Biochemist: A proline lodged within a helix marks this site on our target, a putative DNA-binding transcriptional regulator from Vibrionaceae.

The target is: MSSVIDKRRSGRPIIDLNTRQLLINNARELFSVMTYDKVSTRMIAQKSGINVAMIRYYFNSKEGLFETMVRETLAPIQVLIQQLLVEKNTNSLCELMRTYYRVMTVNPSFPRLIFQLMYLPNTNSQRQSMEKIFTEITQPLQHRIFEQLAQQNIIRSDLDPHLCKISFISLMVFPFIAPPSILNIQGVETNEAFFVNLLEHNLKVITGGLLLPLKESL

The starting 67-residue minibinder is: GFSREKFIEKMIDLALITYAFKEEPGFTEEELKKEVEKFAKENFTTEKEKELFEKSKQFFIDLFKSN

Backbone model:
Amino acid sequence: MSSVIDKRRSGRPIIDLNTRQLLINNARELFSVMTYDKVSTRMIAQKSGINVAMIRYYFNSKEGLFETMVRETLAPIQVLIQQLLVEKNTNSLCELMRTYYRVMTVNPSFPRLIFQLMYLPNTNSQRQSMEKIFTEITQPLQHRIFEQLAQQNIIRSDLDPHLCKISFISLMVFPFIAPPSILNIQGVETNEAFFVNLLEHNLKVITGGLLLPLKESL
Amino acid sequence: GFSREKFIEKMIDLALITYAFKEEPGFTEEELKKEVEKFAKENFTTEKEKELFEKSKQFFIDLFKSN
């Protein structure tokens, strides 16, 4: 029952967290199945059972609601990137991958929505908004975290830490943006159970490798 | 004892709360700082939690100010 906002604001909350969250959740659903231009604030309000004026009150606009939805969907990942900056170790890196898989598995259309926006022209306002948000969320990774992991001998000395970062990102991103039809051809059903199994598999791969070492005669 | 999983869950909770405060008309950065400190006092009791939170305190202020 209690929220920090409700306790601080005696009697009546300034923000109704349930109403706000319902608008965000229904916006996420609609933006995931329709193109951005086809989604209206009236449509989101109707799906939520909430007066459309509340969208203006909380978010100012459709664009504001969309940006808040993106930021809140990615907030767990943003926290784990911050924790990786604070504690640069194997466990923090693995926790980031686990959190990424959890967020994207719970929100299965979200990664494709985001990826499609990044293909739009540089002048598109939704693309610009997404690029700004991604830049803000990923800025700590630009601070050479993978180079520091290499200096700590967490990353193998024979590997380039910049390429290790790209490989790590690839293991997180590709399974969620790949066209399902391409994966179906390979015999893959992209459901929750698959992503749970793939996560555990990829954690083994990044800590122990995929192939056994070849033996060489000297 | 220190549970890293519970600490991370609380950090995520605080990030989501921070985004909600950001949308409240008239809510100030100084009020956010007070709410963040109150949340930390109530939820981070071990020395390790306090250490990790102190290293991350500016992160929540930056979330509140993001645009």
């Amino acid at each position: 029952m209690s929220s920090v906002i409700d306790k601080r604001r005696s009697g009546r909350p300034i923000i109704d967290l349930n109403t706000r969250q319902l608008l965000i959740n229904n916006a996420r659903e609609l933006f995931s199945v329709m193109t951005y231009d086809k989604v209206s604030t009236r449509m989101i309000a109707q799906k939520s059972g909430i007066n459309v004026a509340m969208i203006r009150y909380y978010f100012n606009s459709k664009e504001g609601l969309f940006e808040t939805m993106v930021r809140e969907t990615l907030a767990p990942i943003q926290v784990l990137i911050q924790q990786l900056l604070v504690e640069k170790n194997t466990n923090s890196l693995c926790e980031l991958m686990r959190t990424y898989y959890r967020v994207m598995t719970v929100n299965p259309s979200f990664p494709r929505l985001i990826f499609q926006l990044m293909y739009l022209p540089n002048t598109n306002s939704q693309r610009q908004s997404m690029e700004k948000i991604f830049t803000e969320i990923t800025q700590p990774l630009q601070h050479r975290i993978f180079e520091q992991l290499a200096q700590q001998n967490i990353i193998r000395s024979d590997l380039d830490p910049h390429l290790c970062k790209i490989s790590f990102i690839s293991l997180m991103v590709f399974p969620f943006i790949a066209p399902p039809s391409i994966l179906n051809i390979q015999g893959v059903e992209t459901n929750e159970a698959f992503f749970v199994n793939l996560l555990e598999h990829n954690l083994k791969v990044i800590t122990g490798g995929l192939l056994l070492p070849l033996k060489e005669s000297l | 004892g220190f549970s890293r999983e519970k600490f991370i869950e609380k950090m995520i909770d605080l990030a989501l709360i921070t985004y909600a405060f950001k949308e409240e008309p008239g809510f100030t950065e100084e009020e956010l700082k007070k709410e963040v400190e109150k949340f930390a006092k109530e939820n981070f009791t071990t020395e390790k939690e306090k250490e990790l939170f102190e290293k991350s305190k500016q992160f929540f202020i930056d979330l509140f100010k993001s645009n």

Structural biologist: That proline is the target's P76. Every structure and outcome here is computed, judged at a predicted interface rather than measured. Each round builds on the best design so far, the reference, and is compared with it.

Biochemist: What comes of E24→I with F60→Y?

Structural biologist: Predicted binding is stronger, and this becomes the reference. In the binder's loop, position 24 trades a salt bridge to target R8 and packing against I14 and I15 for packing against R12 and I15. Binder G26 gains a backbone hydrogen bond to R12. Position 60, in helix 3, has no lasting target contact either way, so the loop seems the likelier cause, though neither change is isolated.

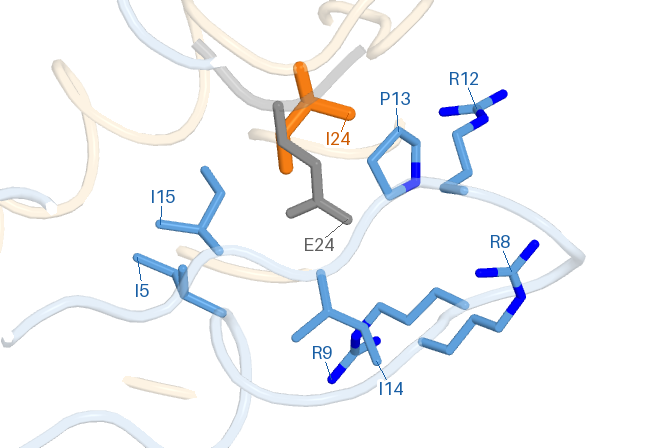
E24→I near target R8, R12, I14 and I15, with the old side chain gray, the new one orange and target residues blue. Throughout, dashed lines are the polar contacts of just the one model drawn; the text counts only contacts that most of the models share.

Biochemist: And Y19→W, in helix 1?

Structural biologist: That is a far poorer predicted binder. Tyrosine rests against target R71 and hydrogen-bonds to Q78. Tryptophan spreads over R71, E72 and A75 but loses that bond, suggesting that extra surface cannot replace a well-placed hydroxyl.

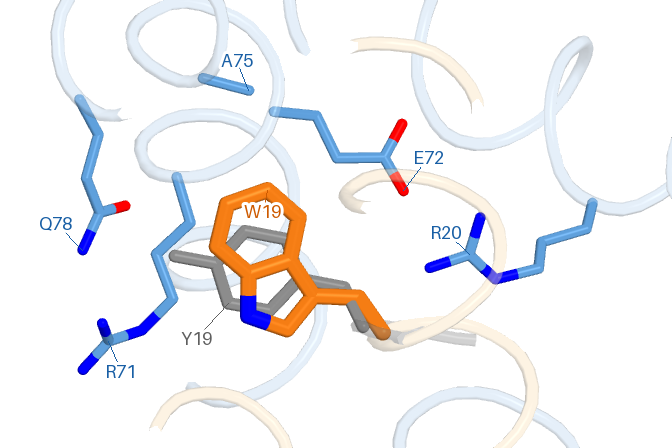
Y19→W beside target R71, E72, A75 and Q78.

Biochemist: How about L52→V plus S66→N?

Structural biologist: Predicted binding weakens. Leucine in helix 3 leans on target E87, which the shorter valine only grazes. In the terminal loop, asparagine loses serine's faint contact with target R71 and E136. Either change could be responsible.

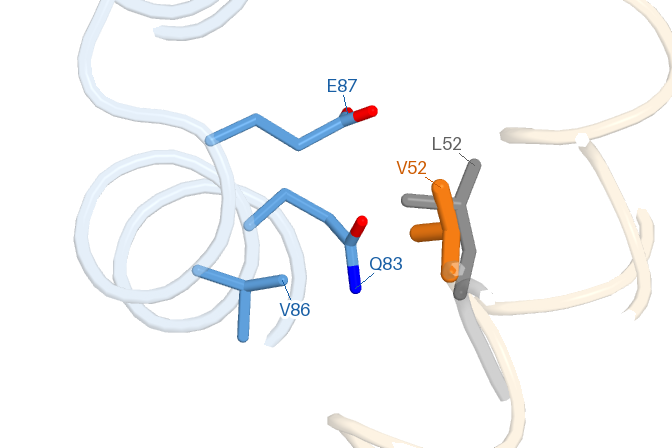
L52→V near target Q83, V86 and E87.

Biochemist: What does I12→P do?

Structural biologist: It weakens predicted binding greatly. Isoleucine covers the target's nonpolar P76 and V79, whereas the variant cannot be placed reliably. Proline lacks a backbone amide hydrogen, so it may disrupt helix 1 as well as that packing.

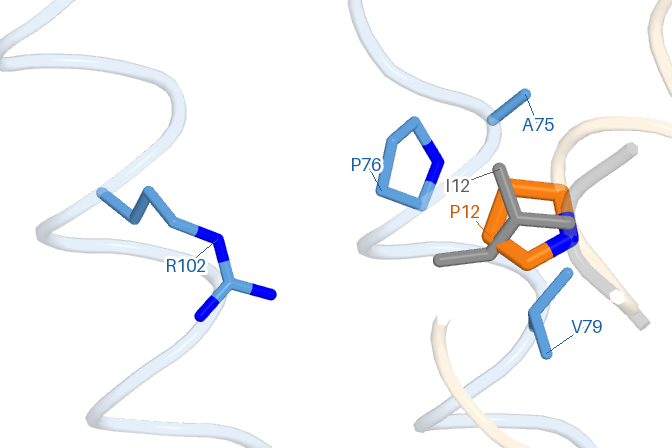
I12→P with target A75, P76 and V79.

Biochemist: And I8→F, a turn earlier?

Structural biologist: The result is a poorer predicted binder. Phenylalanine keeps isoleucine's contacts with target L80 and Q83 and adds E95, but binder S56 loses its hydrogen bond to target Q82. Perhaps the ring nudges the neighboring interface out of position.

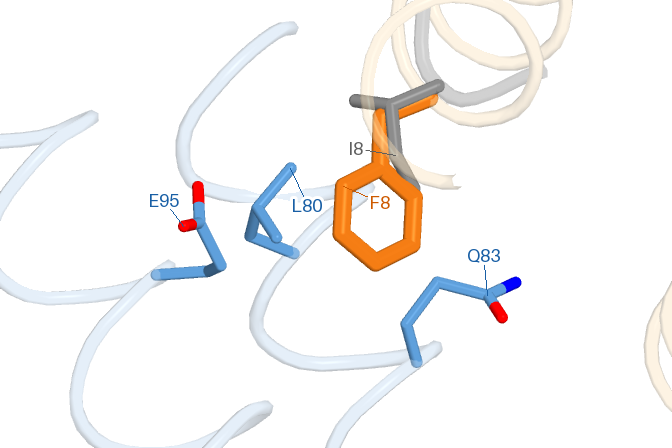
I8→F beside target L80, Q83 and E95.

Biochemist: What about the round combining I12→Y and G26→W?

Structural biologist: Predicted binding is much weaker. Position 12 now meets target A75 and P76, giving up V79. In the loop, tryptophan lies against target R9 and R12 without glycine's backbone hydrogen bond. Both add bulk, and their effects cannot be separated.

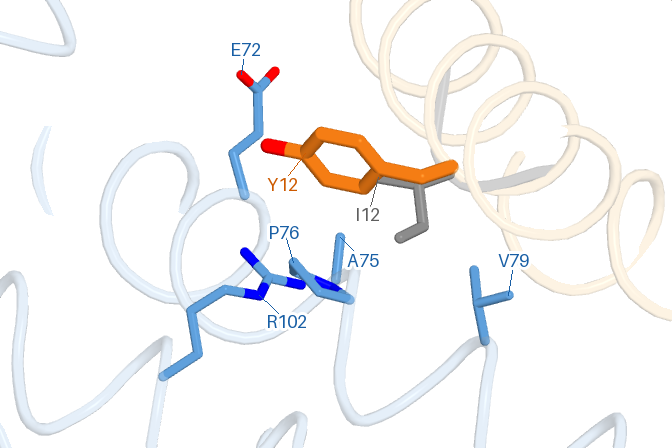
I12→Y near target A75, P76 and V79.

Biochemist: How does F59→N fare, in helix 3?

Structural biologist: It gives a much poorer predicted binder. Phenylalanine spans target Q78, V79 and Q82, while asparagine reaches only Q82. Several binder contacts with target R12 also disappear. A small polar amide probably cannot cover this surface as the ring does.

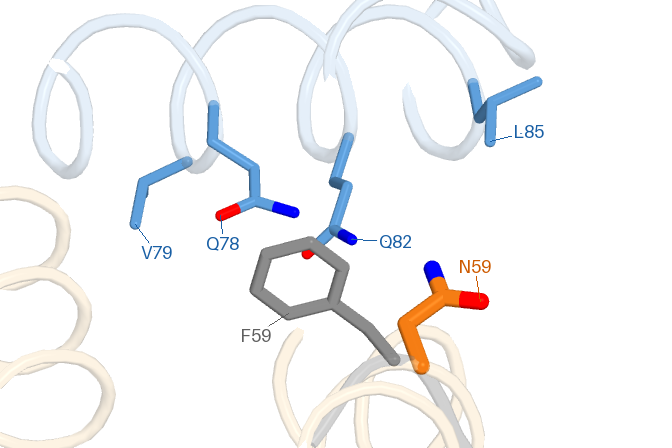
F59→N beside target Q78, V79 and Q82.

Biochemist: And K48→N, in the same helix?

Structural biologist: Predicted binding is essentially unchanged, so the reference stays. Lysine's salt bridge to target E87 goes unreplaced. It appears dispensable, perhaps because water competes well for those charges.

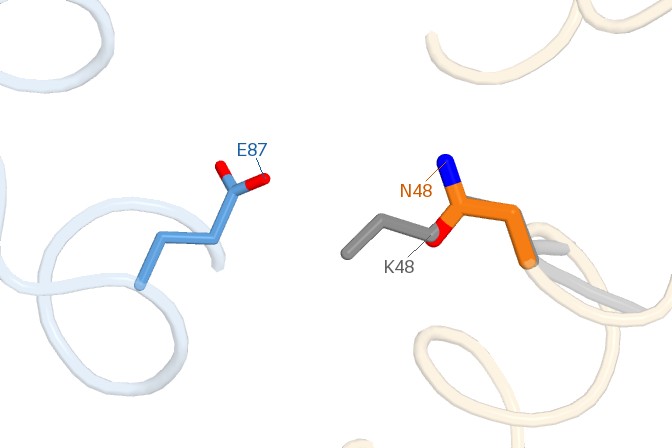
K48→N with target E87.

Biochemist: What happens with E31→Y, in helix 2?

Structural biologist: Predicted binding holds about level, and the change is not kept. Glutamate's salt bridge to target R12 gives way to a glancing contact with K7. Gains and losses elsewhere may cancel out.

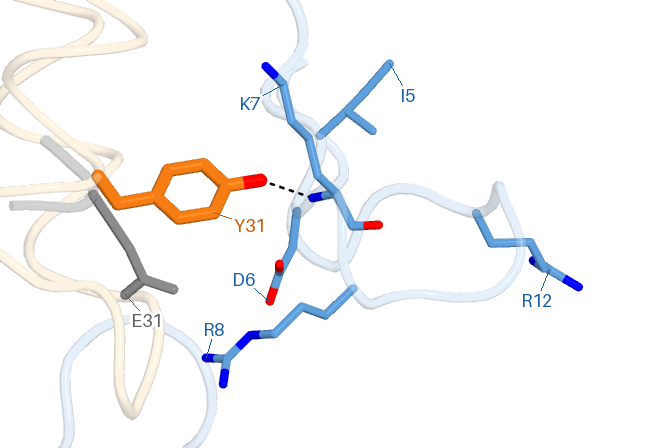
E31→Y near target K7 and R12.

Biochemist: And E23→S, at the end of helix 1?

Structural biologist: This is a better predicted binder and the new reference. Glutamate forms a salt bridge with target R20 and touches Y58 and F59, but lies near the target's negative E72. Serine hydrogen-bonds to R20 and still meets Y58. Binder Y19 gains a backbone hydrogen bond to R20, and binder P25 settles against target Y57. Less repulsion and a closer fit plausibly outweigh the lost bridge.

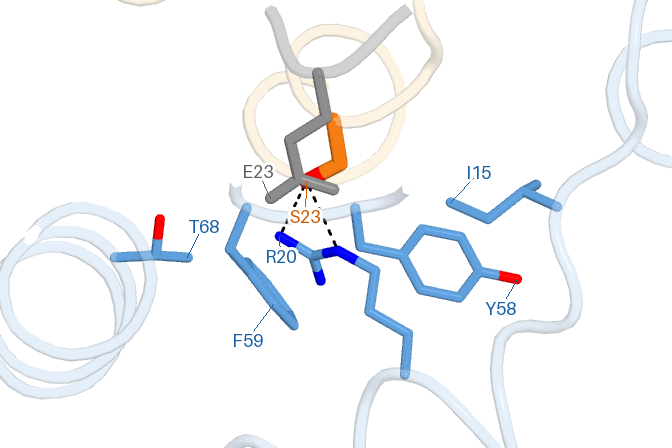
E23→S beside target R20, Y58 and F59.

Biochemist: What do A15→M and L16→Y do together?

Structural biologist: They weaken predicted binding. In helix 1, methionine reaches target A75, Q78 and V79, where alanine hardly makes contact. Tyrosine extends leucine's packing from target E72 to A75 and P76, and hydrogen-bonds to the E72 backbone. Yet binder F59 loses target V79, and binder S56 its bond to Q82, so the added bulk may displace helix 3.

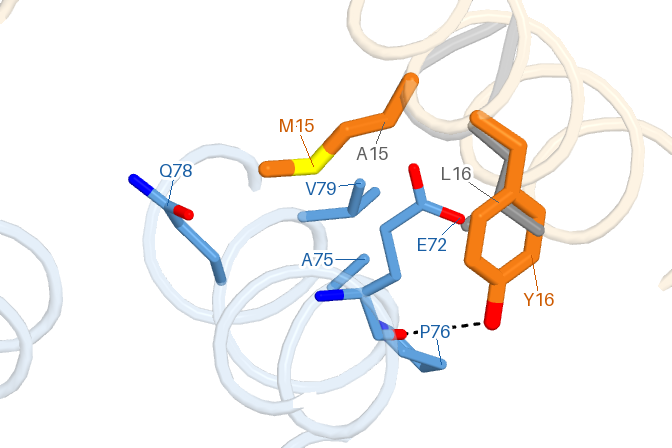
A15→M and L16→Y with target E72, A75, P76, Q78 and V79.

Biochemist: And A20→Y with F21→I, further along that helix?

Structural biologist: The pair makes a poorer predicted binder. Both positions go from little or no contact to meeting target V4, and tyrosine also presses against R20. Meanwhile binder S23 loses its packing with target R20 and Y58, which suggests crowding.

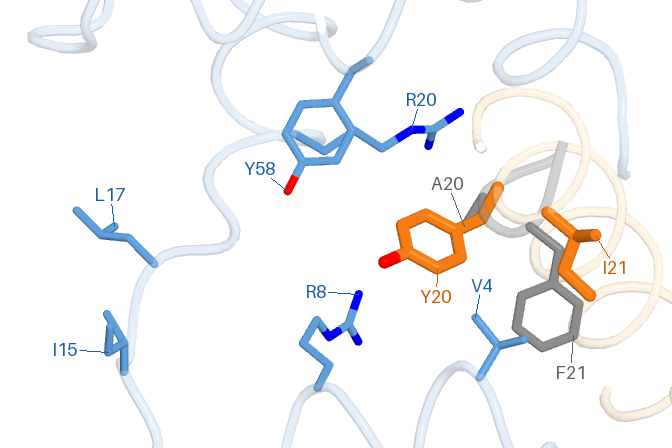
A20→Y and F21→I near target V4, R20 and Y58.

Biochemist: What about V36→I?

Structural biologist: Predicted binding is much the same, and the reference stands. Neither side chain engages the target from this helix 2 position.

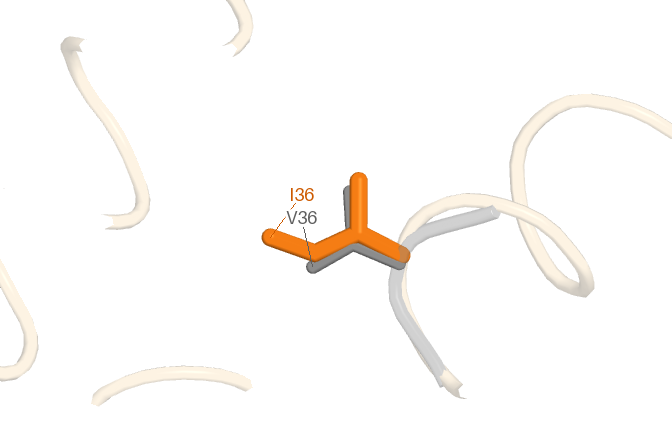
V36→I, with no target residue near enough to draw.

Biochemist: How does the round with E31→W and S56→I go?

Structural biologist: Predicted binding is weaker. Position 31 has no stable target contact before or after. In helix 3, serine's hydrogen bonds to target Q82 and Q83 become simple packing against Q82, and binder R4 loses its salt bridge to target E95. Those polar losses may explain it, though neither change is isolated.

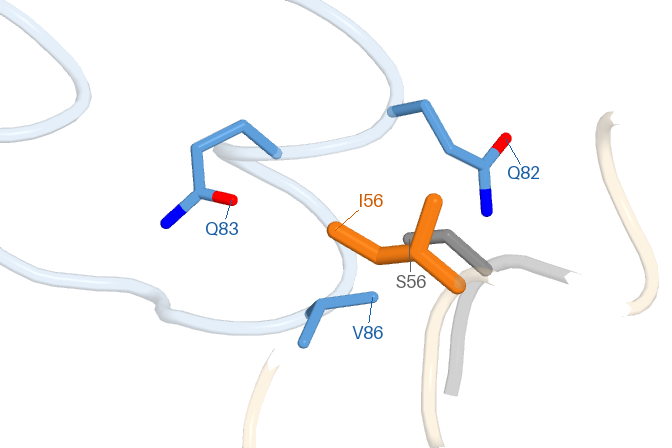
S56→I beside target Q82, Q83 and V86.

Biochemist: And S23→I?

Structural biologist: Predicted binding is far weaker. Isoleucine still touches target R20 and Y58, but the hydrogen bonds to R20 from serine and from binder Y19's backbone both vanish. A branched hydrocarbon seems ill suited beside that charged group.

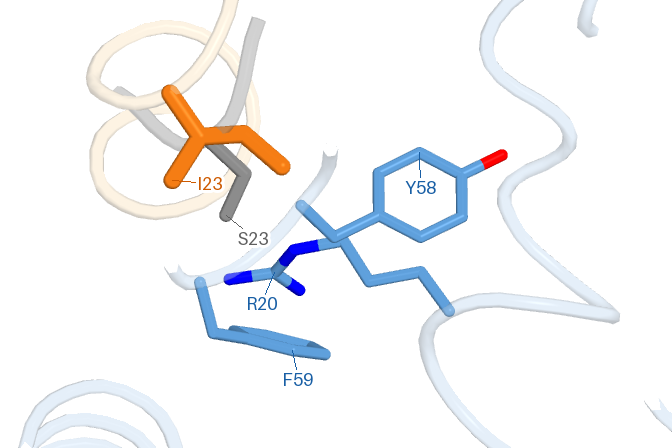
S23→I near target R20, Y58 and F59.

Biochemist: What follows from I12→D with S23→F?

Structural biologist: A far poorer predicted binder, with no trustworthy placement on the target. Aspartate would bring charge to target P76 and V79, and phenylalanine would remove the hydroxyl that bonds to R20. Either could be damaging.

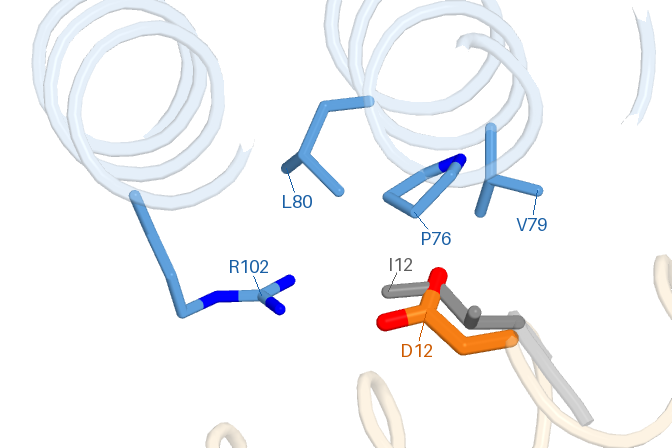
I12→D, laid onto the reference's pose, near target P76, V79 and L80.

Biochemist: How about F59→Y?

Structural biologist: It weakens predicted binding. The ring still covers target Q78, V79 and Q82 and adds a hydrogen bond to Q78. However, binder Y19 loses its own bond to Q78, and binder S56 its bond to Q82. The tyrosines may compete for one partner.

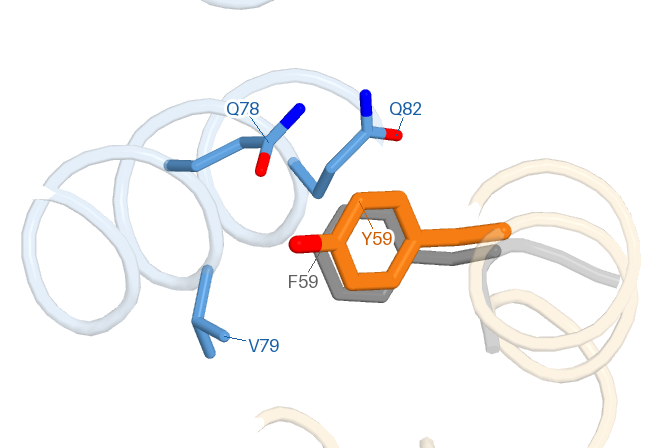
F59→Y beside target Q78, V79 and Q82.

Biochemist: And M11→P?

Structural biologist: That is a poorer predicted binder. Both residues only skim target V79 and Q83, but the pose shifts: binder R4 loses its salt bridge to target E87, and binder I8 its contact with Q83. Proline probably distorts helix 1.

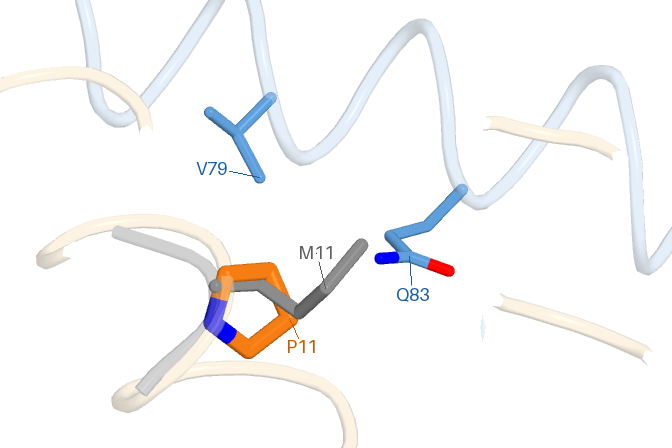
M11→P near target V79 and Q83.

Biochemist: Which design is best overall?

Structural biologist: The one carrying E23→S, E24→I and F60→Y. It is a far better predicted binder than the start, with a confidently modelled interface.

Its sequence is: GFSREKFIEKMIDLALITYAFKSIPGFTEEELKKEVEKFAKENFTTEKEKELFEKSKQFYIDLFKSN

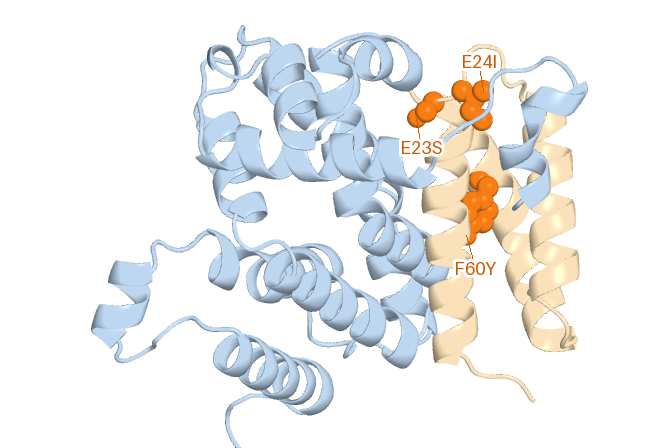
The final complex, with the target pale blue, the binder pale orange and side chains that differ from the start as orange spheres.

Biochemist: So what does this target want from a binder?

Structural biologist: The predictions favor a nonpolar center: aliphatic side chains at binder positions 8 and 12 against target L80, P76 and V79, and phenylalanine at 59 across Q78, V79 and Q82. Around it they favor hydroxyls, with binder Y19 bonding to target Q78, a small S23 to R20 and probably S56 to Q82 and Q83. Isoleucine appears to suit position 24, though it arrives with a second change. Binder R4 pairs with target E87 and E95 but is never varied, while the salt bridges from binder positions 31 and 48 look optional.

They argue against proline in helix 1, negative charge or a hydrophobic side chain at 23, and larger residues that gain contacts at the expense of existing hydrogen bonds.